The target is a nucleotidyltransferase substrate binding protein from Pseudomonadota, possibly one domain of it: MSELIISHLKKAILTLEEALNASLKKPEDKLYRDATIQRFEYTYELSCKMLRRYLSHFSDSPENIKVMTFPELIRAAWKQKLLKSSWNIWYSFRDARNKSNHAYEENLAKQVYVKIPKFLEEASYLYDQMEKKLQ

The starting binder is a nanobody, numbered sequentially along its chain: EVQLVESGGGLVQAGGSLRLSCAASGSTSIAFYSRWYRQAPGKQRELVASIYNTGSAEYVDSVKGRFTISRDNAENTLYLQMNSLKPEDTAVYYCWDKRGALSKRGYWGQGTQVTVSS

This is the structural model for those sequences.
């Protein structure tokens, strides 16, 4: 059985929060905002990756988890009580992740940025639930 | 250790206004998420309003349009502007904040009394 290590997700969450706090202290500085958005992209991707690895670690059929679509993955996470709010909140984060590819456009950058506090809350809950199971 | 201290409560006539403040000490960090709660005598503590560090705010229906939650991140201070006060708003008001997204607990203030006379 392979060892599941989730400390990288914790570090990504903390690093994203650090960038957001720096950006909030200098709200007109688009470089801090852009760095914050880039750290959101990484932390989102890592969250989805670690969720898939977590489900695979505890599954009798890991190969089925590996090929799950995003909707299937999020519903599985919901059934295992890994999600704080509702399973549909993660669809909004996927939408924000997709928009971040075009964050050079001011309006899209703002739309992504406004989602980051809620993402931090939800990703932190996901991390905490996985941590409880792994000790 | 973070300490929260509310101020600005008092006695006011119906239709009046009060502005509550909640000052945080013991940390230079921006609170991640903050709330105002209130507790009337003999009732459970209830949420009034909440705000993220970005300024995004939510309100319970009973105070929408009358109360405004805001924050000053540079001063580490949370505010509640209460307008068009009603006797039903009489309660002890508490601030609460969560200092980081991964924090295991939040911090509570001691509370400040708001009394609205008819």
């Amino acid at each position: 059985m392979s060892e599941l290590i989730i400390s990288h997700l914790k570090k990504a969450i903390l690093t994203l929060e650090e960038a957001l706090n720096a950006s909030l202290k200098k709200p007109e500085d688009k470089l801090y905002r852009d760095a914050t958005i880039q750290r959101f992209e990484y932390t989102y991707e890592l969250s989805c990756k670690m969720l898939r690895r977590y489900l695979s670690h505890f599954s009798d059929s890991p190969e089925n988890i590996k090929v799950m679509t995003f909707p299937e993955l999020i519903r599985a996470a919901w059934k295992q009580k890994l999600l704080k709010s509702s399973w549909n909140i993660w669809y909004s984060f996927r939408d924000a992740r997709n928009k971040s590819n075009h964050a050079y456009e001011e309006n899209l950058a703002k739309q992504v940025y406004v989602k980051i506090p809620k993402f931090l809350e939800e990703a932190s809950y996901l991390y905490d639930q996985m941590e409880k199971k792994l000790q | 250790e973070v300490q929260l201290v509310e101020s600005g409560g008092g006695l006011v006539q119906a239709g009046g206004s009060l502005r509550l403040s909640c000052a945080a000490s013991g940390s230079t960090s921006i609170a991640f998420y903050s709330r105002w709660y209130r507790q009337a005598p003999g009732k459970q503590r209830e949420l009034v309003a909440s705000i993220y560090n970005t300024g995004s705010a939510e309100y319970v229906d009973s105070v929408k349009g009358r109360f405004t939650i805001s924050r000053d991140n540079a001063e580490n201070t949370l505010y509640l502007q209460m307008n068009s006060l009603k006797p039903e708003d009489t309660a002890v008001y508490y601030c609460w904040d969560k200092r980081g997204a991964l924090s295991k607990r939040g911090y509570w203030g001691q509370g400040t009394q708001v009394t609205v006379s008819s």

All three CDR loops sit against a helical face of the target. In CDR1, Ile30 rests on target Lys25, and Phe32 on Pro117, Leu120 and Glu121. In CDR2, Tyr52 lies against target Pro117 and Lys118 and hydrogen-bonds to Glu121, while Asn53 meets Leu24 and Thr54 meets Pro117. In CDR3, the Ala101 backbone hydrogen-bonds to target Glu17 and Ser124, Leu102 leans on Ile13 and Leu14, and Lys104 forms salt bridges with Asp128 and Glu131.

Every structure and binding change here comes from computation, with nothing measured at the bench.

## Candidate 1: T28D+L102D

Binder Thr28 grazes target Lys25, while Leu102 packs against Ile13, Leu14 and Ser124. The predicted verdict is improved binding, and both mutations enter the working design.

Asp28 still only grazes Lys25, and Asp102 gives up the leucine's packing. Elsewhere, binder Lys98 gains a salt bridge to target Glu121, though it also nears Lys84, and Thr54 reaches Tyr113. The Ala101 bond to target Ser124 and the Lys104 bridge to Glu131 disappear. A small resettling of the loops may account for the gain.

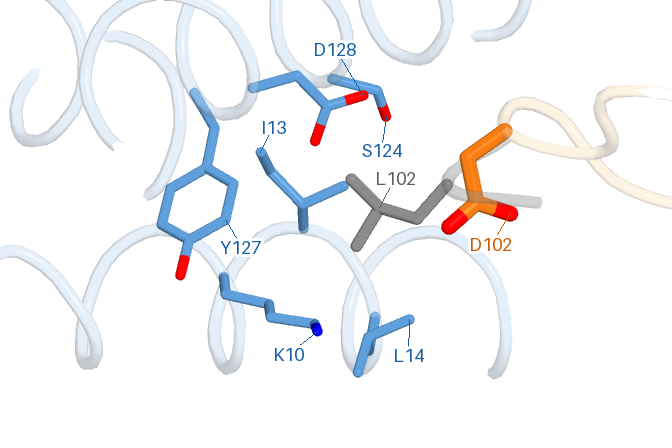
L102D near target Ile13, Leu14 and Ser124, with the old side chain gray, the new one orange and target residues blue. Only one of the repeated predictions is pictured each time, with dashes for its possible hydrogen bonds; the text goes by what most predictions agree on, which may be fewer bonds.

## Candidate 2: T54V+A101H

Binder Thr54 lies on target Tyr113 and Pro117, and Ala101 touches Leu120 while its backbone bonds to Glu17. The predicted interaction suffers badly, and the pair is dropped.

No reliable pose emerges, so there are no contacts to explain the loss or assign it to either mutation.

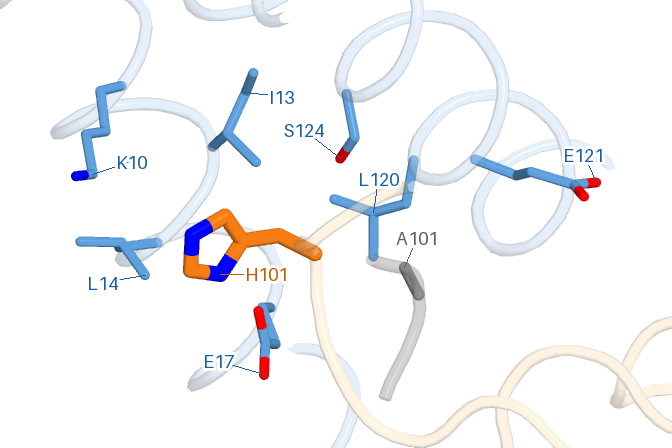
A101H among target Ile13, Glu17, Leu120, Glu121 and Ser124.

## Candidate 3: D28N+A101K

Binder Asp28 skims target Lys25, and Ala101 sits by Glu17 and Leu120. Following these mutations, the complex is predicted to be much less stable.

The nanobody has no convincing placement. Lysine might seem suited to the target's nearby glutamates, but charge complementarity is not enough in this pairing.

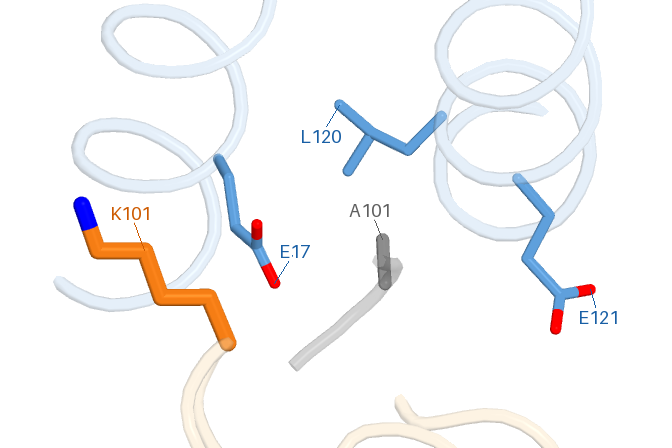
A101K overlaid on the earlier pose, beside target Glu17, Leu120 and Glu121.

## Candidate 4: T54E+S56I

Binder Thr54 contacts target Tyr113 and Pro117, while Ser56 just reaches Val114. Under this pair, modelled binding is far worse.

The pose becomes uncertain. Glutamate would press a charge against a largely nonpolar patch, a plausible cost, although the isoleucine could also contribute.

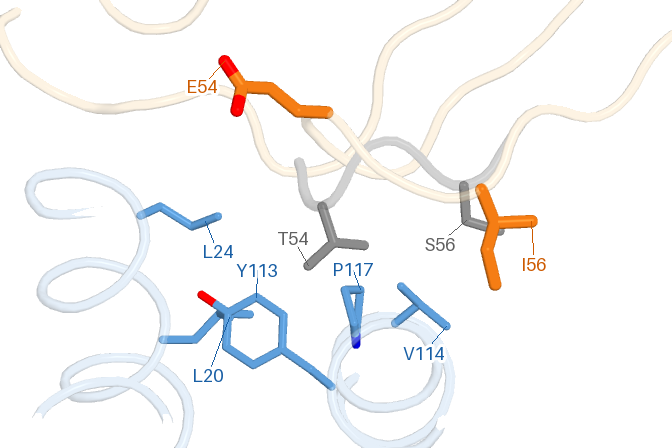
T54E+S56I overlaid on the earlier pose, near target Tyr113, Val114 and Pro117.

## Candidate 5: S56V+A101H

Binder Ser56 brushes target Val114, and Ala101 meets Glu17 and Leu120. Between this variant and the working design, neither is clearly the better predicted binder, so the working design stays.

Val56 now packs on target Val114. His101 keeps the backbone bond to target Glu17, adds hydrogen bonds to Glu17 and Ser124, and touches Ile13, Leu120 and Glu121. Histidine can evidently fit here, though the extra contacts bring no net gain.

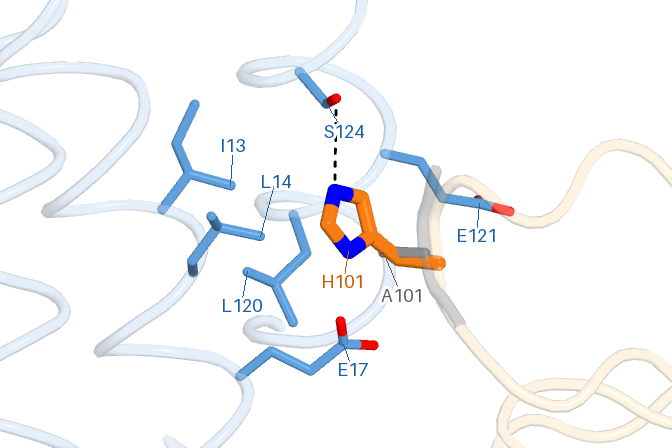
A101H with target Ile13, Glu17, Leu120, Glu121 and Ser124.

## Candidate 6: F32M+Y33T+T54S+S56G

Binder Phe32 covers target Pro117, Leu120 and Glu121, and Tyr33 grazes Glu121. Binder Thr54 rests on target Tyr113 and Pro117, with Ser56 just touching Val114. With these mutations, the complex is expected to form far less readily.

No dependable pose is found. Removing aromatic rings while shrinking the CDR2 side chains probably leaves too little packing surface.

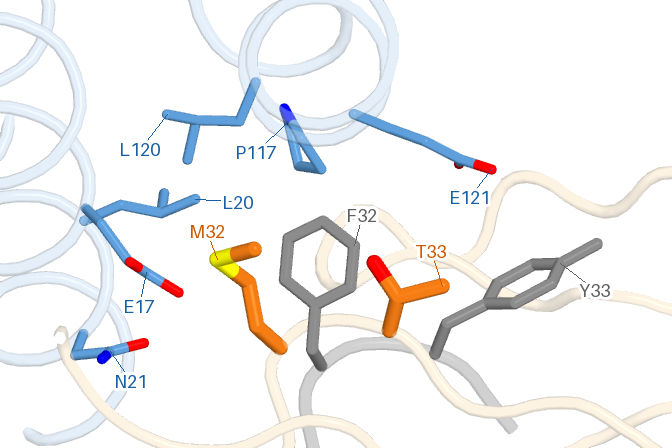
F32M+Y33T near target Glu17, Pro117, Leu120 and Glu121.

## Candidate 7: Y52E+S56A+G100K+A101L

Binder Tyr52 lies on target Pro117 and Lys118 and bonds to Glu121, while Ser56 skims Val114. Binder Gly100 grazes target Glu17, and Ala101 contacts Glu17 and Leu120. The computed verdict is sharply worsened binding.

The placement is unresolved. Y52E is a reasonable suspect, since it would replace a hydrogen-bond donor with a negative charge beside target Glu121, but it is not tested alone.

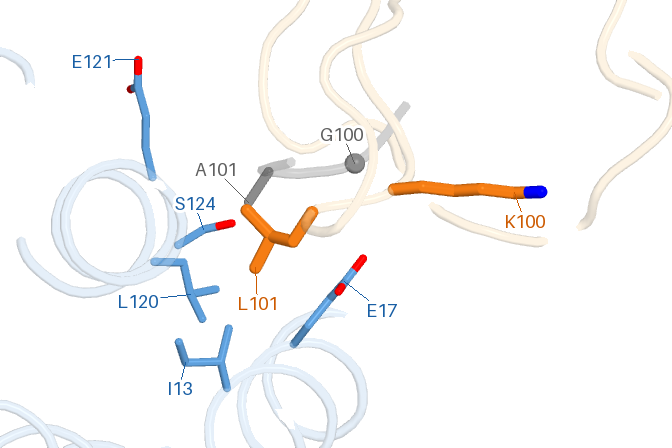
G100K+A101L near target Glu17, Leu120, Glu121 and Ser124.

## Candidate 8: N53D+K98I

Binder Asn53 rests on target Leu24, and Lys98 pairs with Glu121 while lying near Lys84. The modelled interaction suffers heavily.

No trustworthy pose results. Isoleucine cannot make the salt bridge, and aspartate would put a charge against a leucine, so either could be responsible.

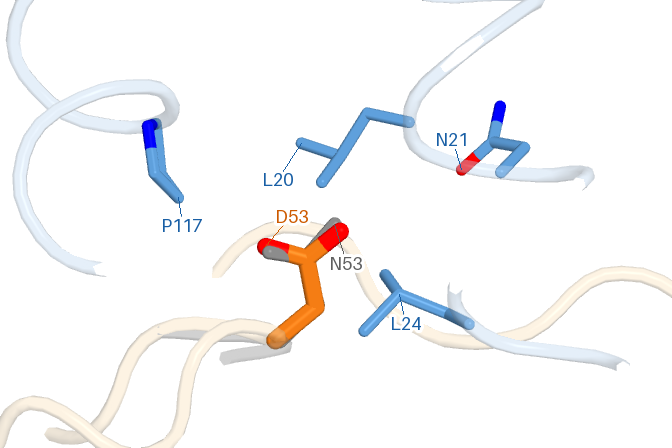
N53D overlaid on the earlier pose, near target Leu20, Asn21 and Leu24.

## Candidate 9: T54V+S56V+G100S+S103A

Binder Thr54 sits on target Tyr113 and Pro117, Ser56 and Gly100 lightly touch Val114 and Glu17 respectively, and Ser103 has no lasting contact. Following these mutations, the predicted complex is more stable, and all are carried forward.

Val54 keeps the threonine's contacts and adds target Val114, which Val56 also packs against. Ser100 and Ala103 contribute little directly. Trading hydroxyls for methyl groups over a nonpolar patch is a likely benefit, but neither valine earns individual credit: each appeared earlier, alongside A101H, without a gain.

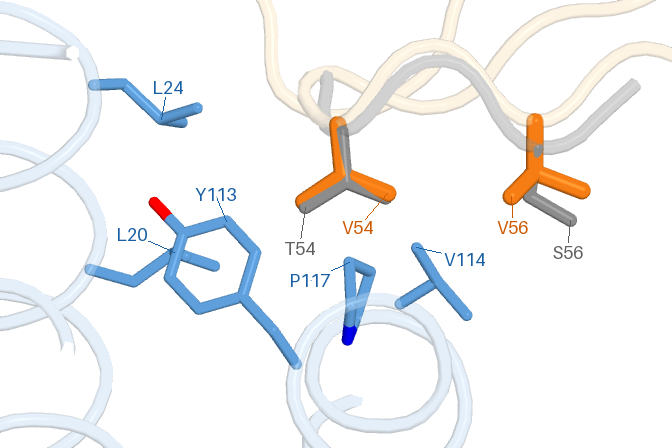
T54V+S56V beside target Tyr113, Val114 and Pro117.

## Candidate 10: F32T+N53Y+S100M+D102E

Binder Phe32 packs on target Pro117, Leu120 and Glu121, and Asn53 on Leu24. Binder Ser100 grazes target Glu17, and Asp102 now lies near that same acid. Under these mutations, predicted binding is much worse.

The nanobody adopts a different pose. Thr32 hydrogen-bonds to target Glu17, Tyr53 only skims it, and Met100 and Glu102 find no steady partner. Losing the phenylalanine ring may help unseat the original arrangement.

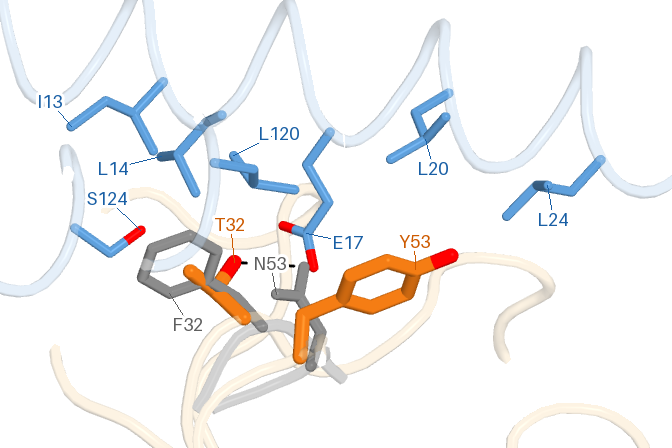
F32T+N53Y with the old binder overlaid on the new pose, near target Glu17, Leu20 and Leu24.

## Candidate 11: N53R+V54G

Binder Asn53 touches target Leu24, and Val54 spans Tyr113, Val114 and Pro117. Of the two designs, the working one is by far the better predicted binder.

The variant has no well-defined pose. Glycine would remove the valine's packing, and arginine may be too bulky and charged for the neighboring position.

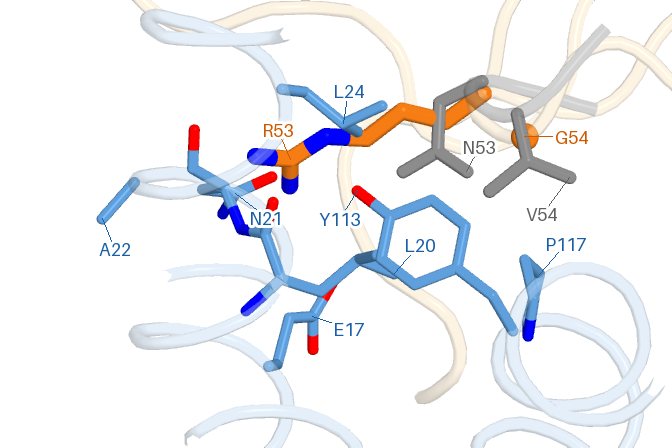
N53R+V54G overlaid on the earlier pose, near target Leu24, Tyr113 and Pro117.

## Candidate 12: I30A+R99N

Binder Ile30 lies against target Leu24 and Lys25, while Arg99 brushes Glu17. With this pair, the complex is expected to form much less readily.

Its geometry cannot be pinned down. Alanine would shorten a hydrophobic contact and asparagine would remove a positive charge near target Glu17, and either may matter.

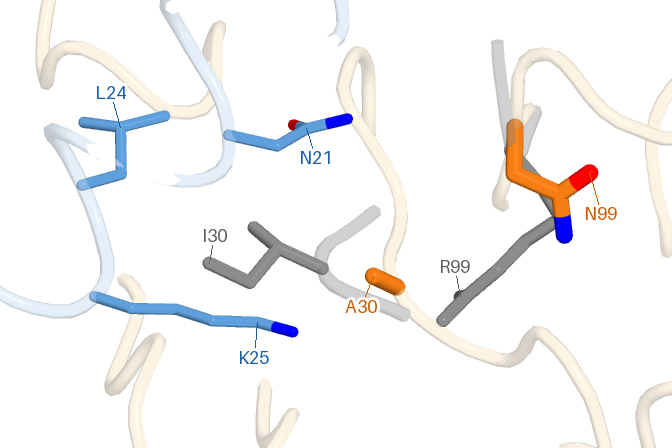
I30A+R99N overlaid on the earlier pose, with target Asn21, Leu24 and Lys25.

## Candidate 13: Y52R+D102T

Binder Tyr52 packs on target Pro117, Lys118 and Glu121, hydrogen-bonding to the last, and Asp102 sits near Glu17. The predicted verdict is greatly worsened binding.

Arg52 keeps target Pro117 and forms a salt bridge with Glu121, but brings its charge close to Lys118. Thr102 makes only glancing contacts, and binder Val56 and Ala101 lose their packing on target Val114 and Glu121 respectively. Neutral tyrosine probably suits a spot flanked by opposite charges better than arginine does.

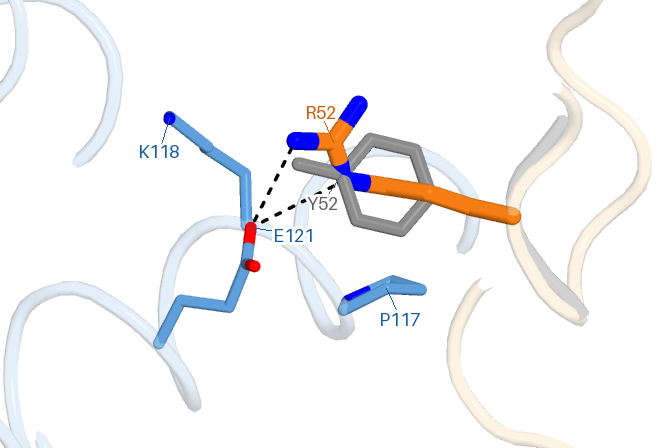
Y52R beside target Pro117, Lys118 and Glu121.

## Candidate 14: D28Y+V56R+R99Y+S100T

Binder Asp28 grazes target Lys25, Val56 packs on Val114, and Arg99 and Ser100 skim Glu17. The computed interaction suffers severely.

No credible pose remains. Arginine seems a poor partner for target Val114, though the other mutations cloud that reading.

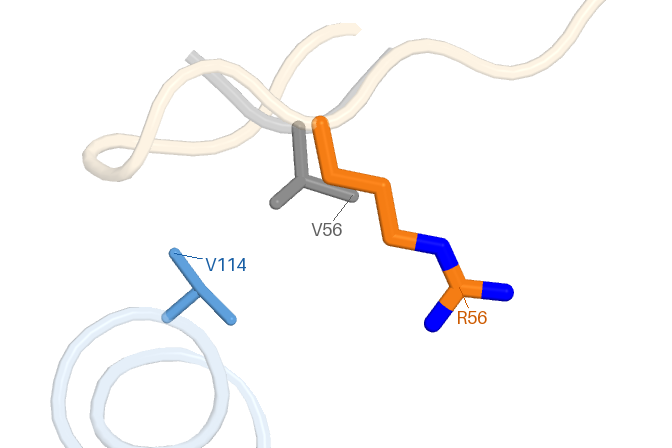
V56R overlaid on the earlier pose, beside target Val114.

## Candidate 15: A101P+D102L

Binder Ala101 bonds through its backbone to target Glu17 and touches Leu120 and Glu121, while Asp102 lies close to Glu17. Following these mutations, the modelled complex is less stable, and they are not kept.

Leu102 recovers the original packing on target Ile13, Leu14 and Ser124, and Ser100 gains a hydrogen bond to Glu17. But proline has no backbone NH, and the bond from position 101 to Glu17 vanishes, as does the bridge from binder Lys98 to target Glu121. That bridge appeared when Leu102 was replaced, hinting that leucine's packing comes at its expense.

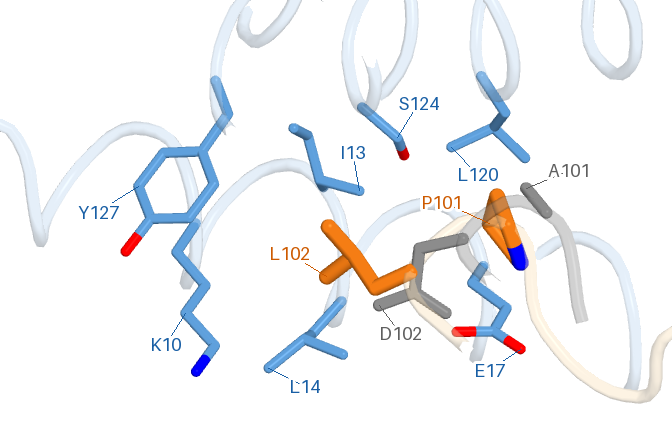
A101P+D102L near target Ile13, Leu14, Glu17, Leu120 and Ser124.

## Candidate 16: Y33Q+A101H

Binder Tyr33 just touches target Glu121, and Ala101 contacts Glu17, Leu120 and Glu121. Under this pair, predicted binding is better, and both mutations are kept.

Gln33 remains peripheral. His101 preserves the backbone bond and adds hydrogen bonds to target Glu17 and Ser124, while binder Phe32 loses target Leu120 and Lys104 loses Asp128. Binder Lys98 also no longer sits close to target Lys84. Histidine made the same bonds in candidate 5 without a gain, so any benefit seems to depend on Gln33 or the earlier mutations.

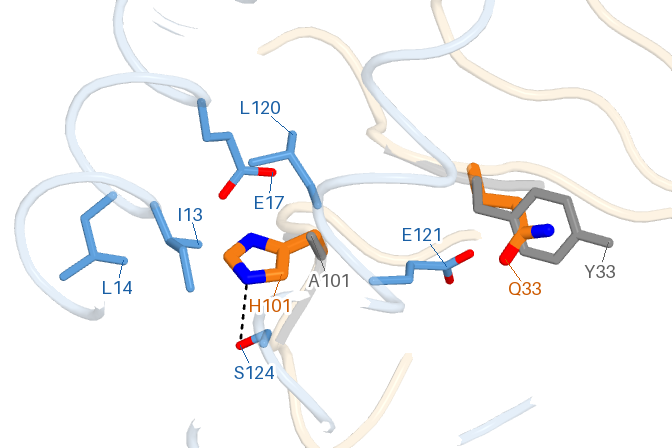
Y33Q+A101H with target Glu17, Leu120, Glu121 and Ser124.

## What the predictions favor

The best design overall carries T28D+Y33Q+T54V+S56V+G100S+A101H+L102D+S103A. It has a confidently modelled interface and is predicted to bind far better than the start.

Its sequence is: EVQLVESGGGLVQAGGSLRLSCAASGSDSIAFQSRWYRQAPGKQRELVASIYNVGVAEYVDSVKGRFTISRDNAENTLYLQMNSLKPEDTAVYYCWDKRSHDAKRGYWGQGTQVTVSS

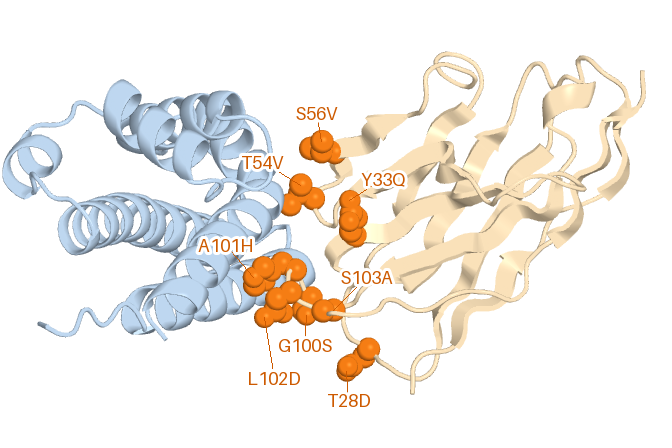
The whole final complex, with the target pale blue, the binder pale orange and side chains that differ from the start as orange spheres.

Every candidate combines mutations, so preferences at single positions are inferences. The predictions favor compact hydrophobic side chains, here the binder's Val54 and Val56 together, over target Tyr113, Val114 and Pro117. They favor keeping the binder's aromatic Phe32 and Tyr52 around target Pro117 and Glu121, and its aliphatic Ile30 and small, neutral Asn53 against target Leu24.

The target's acids call for well-placed donors. Glu121 takes the binder's Tyr52 hydrogen bond and Lys98 salt bridge, while Glu17 takes the backbone bond from position 101, where histidine can also reach target Ser124. Binder position 102 need not be hydrophobic, and aspartate is tolerated despite lying near target Glu17.

The predictions argue against charges at binder positions 52, 53, 54 and 56, against shrinking Ile30, Phe32 or Val54, and against proline at 101. They also give little reason to chase an added salt bridge or hydrophobic contact when it costs the interactions already in place.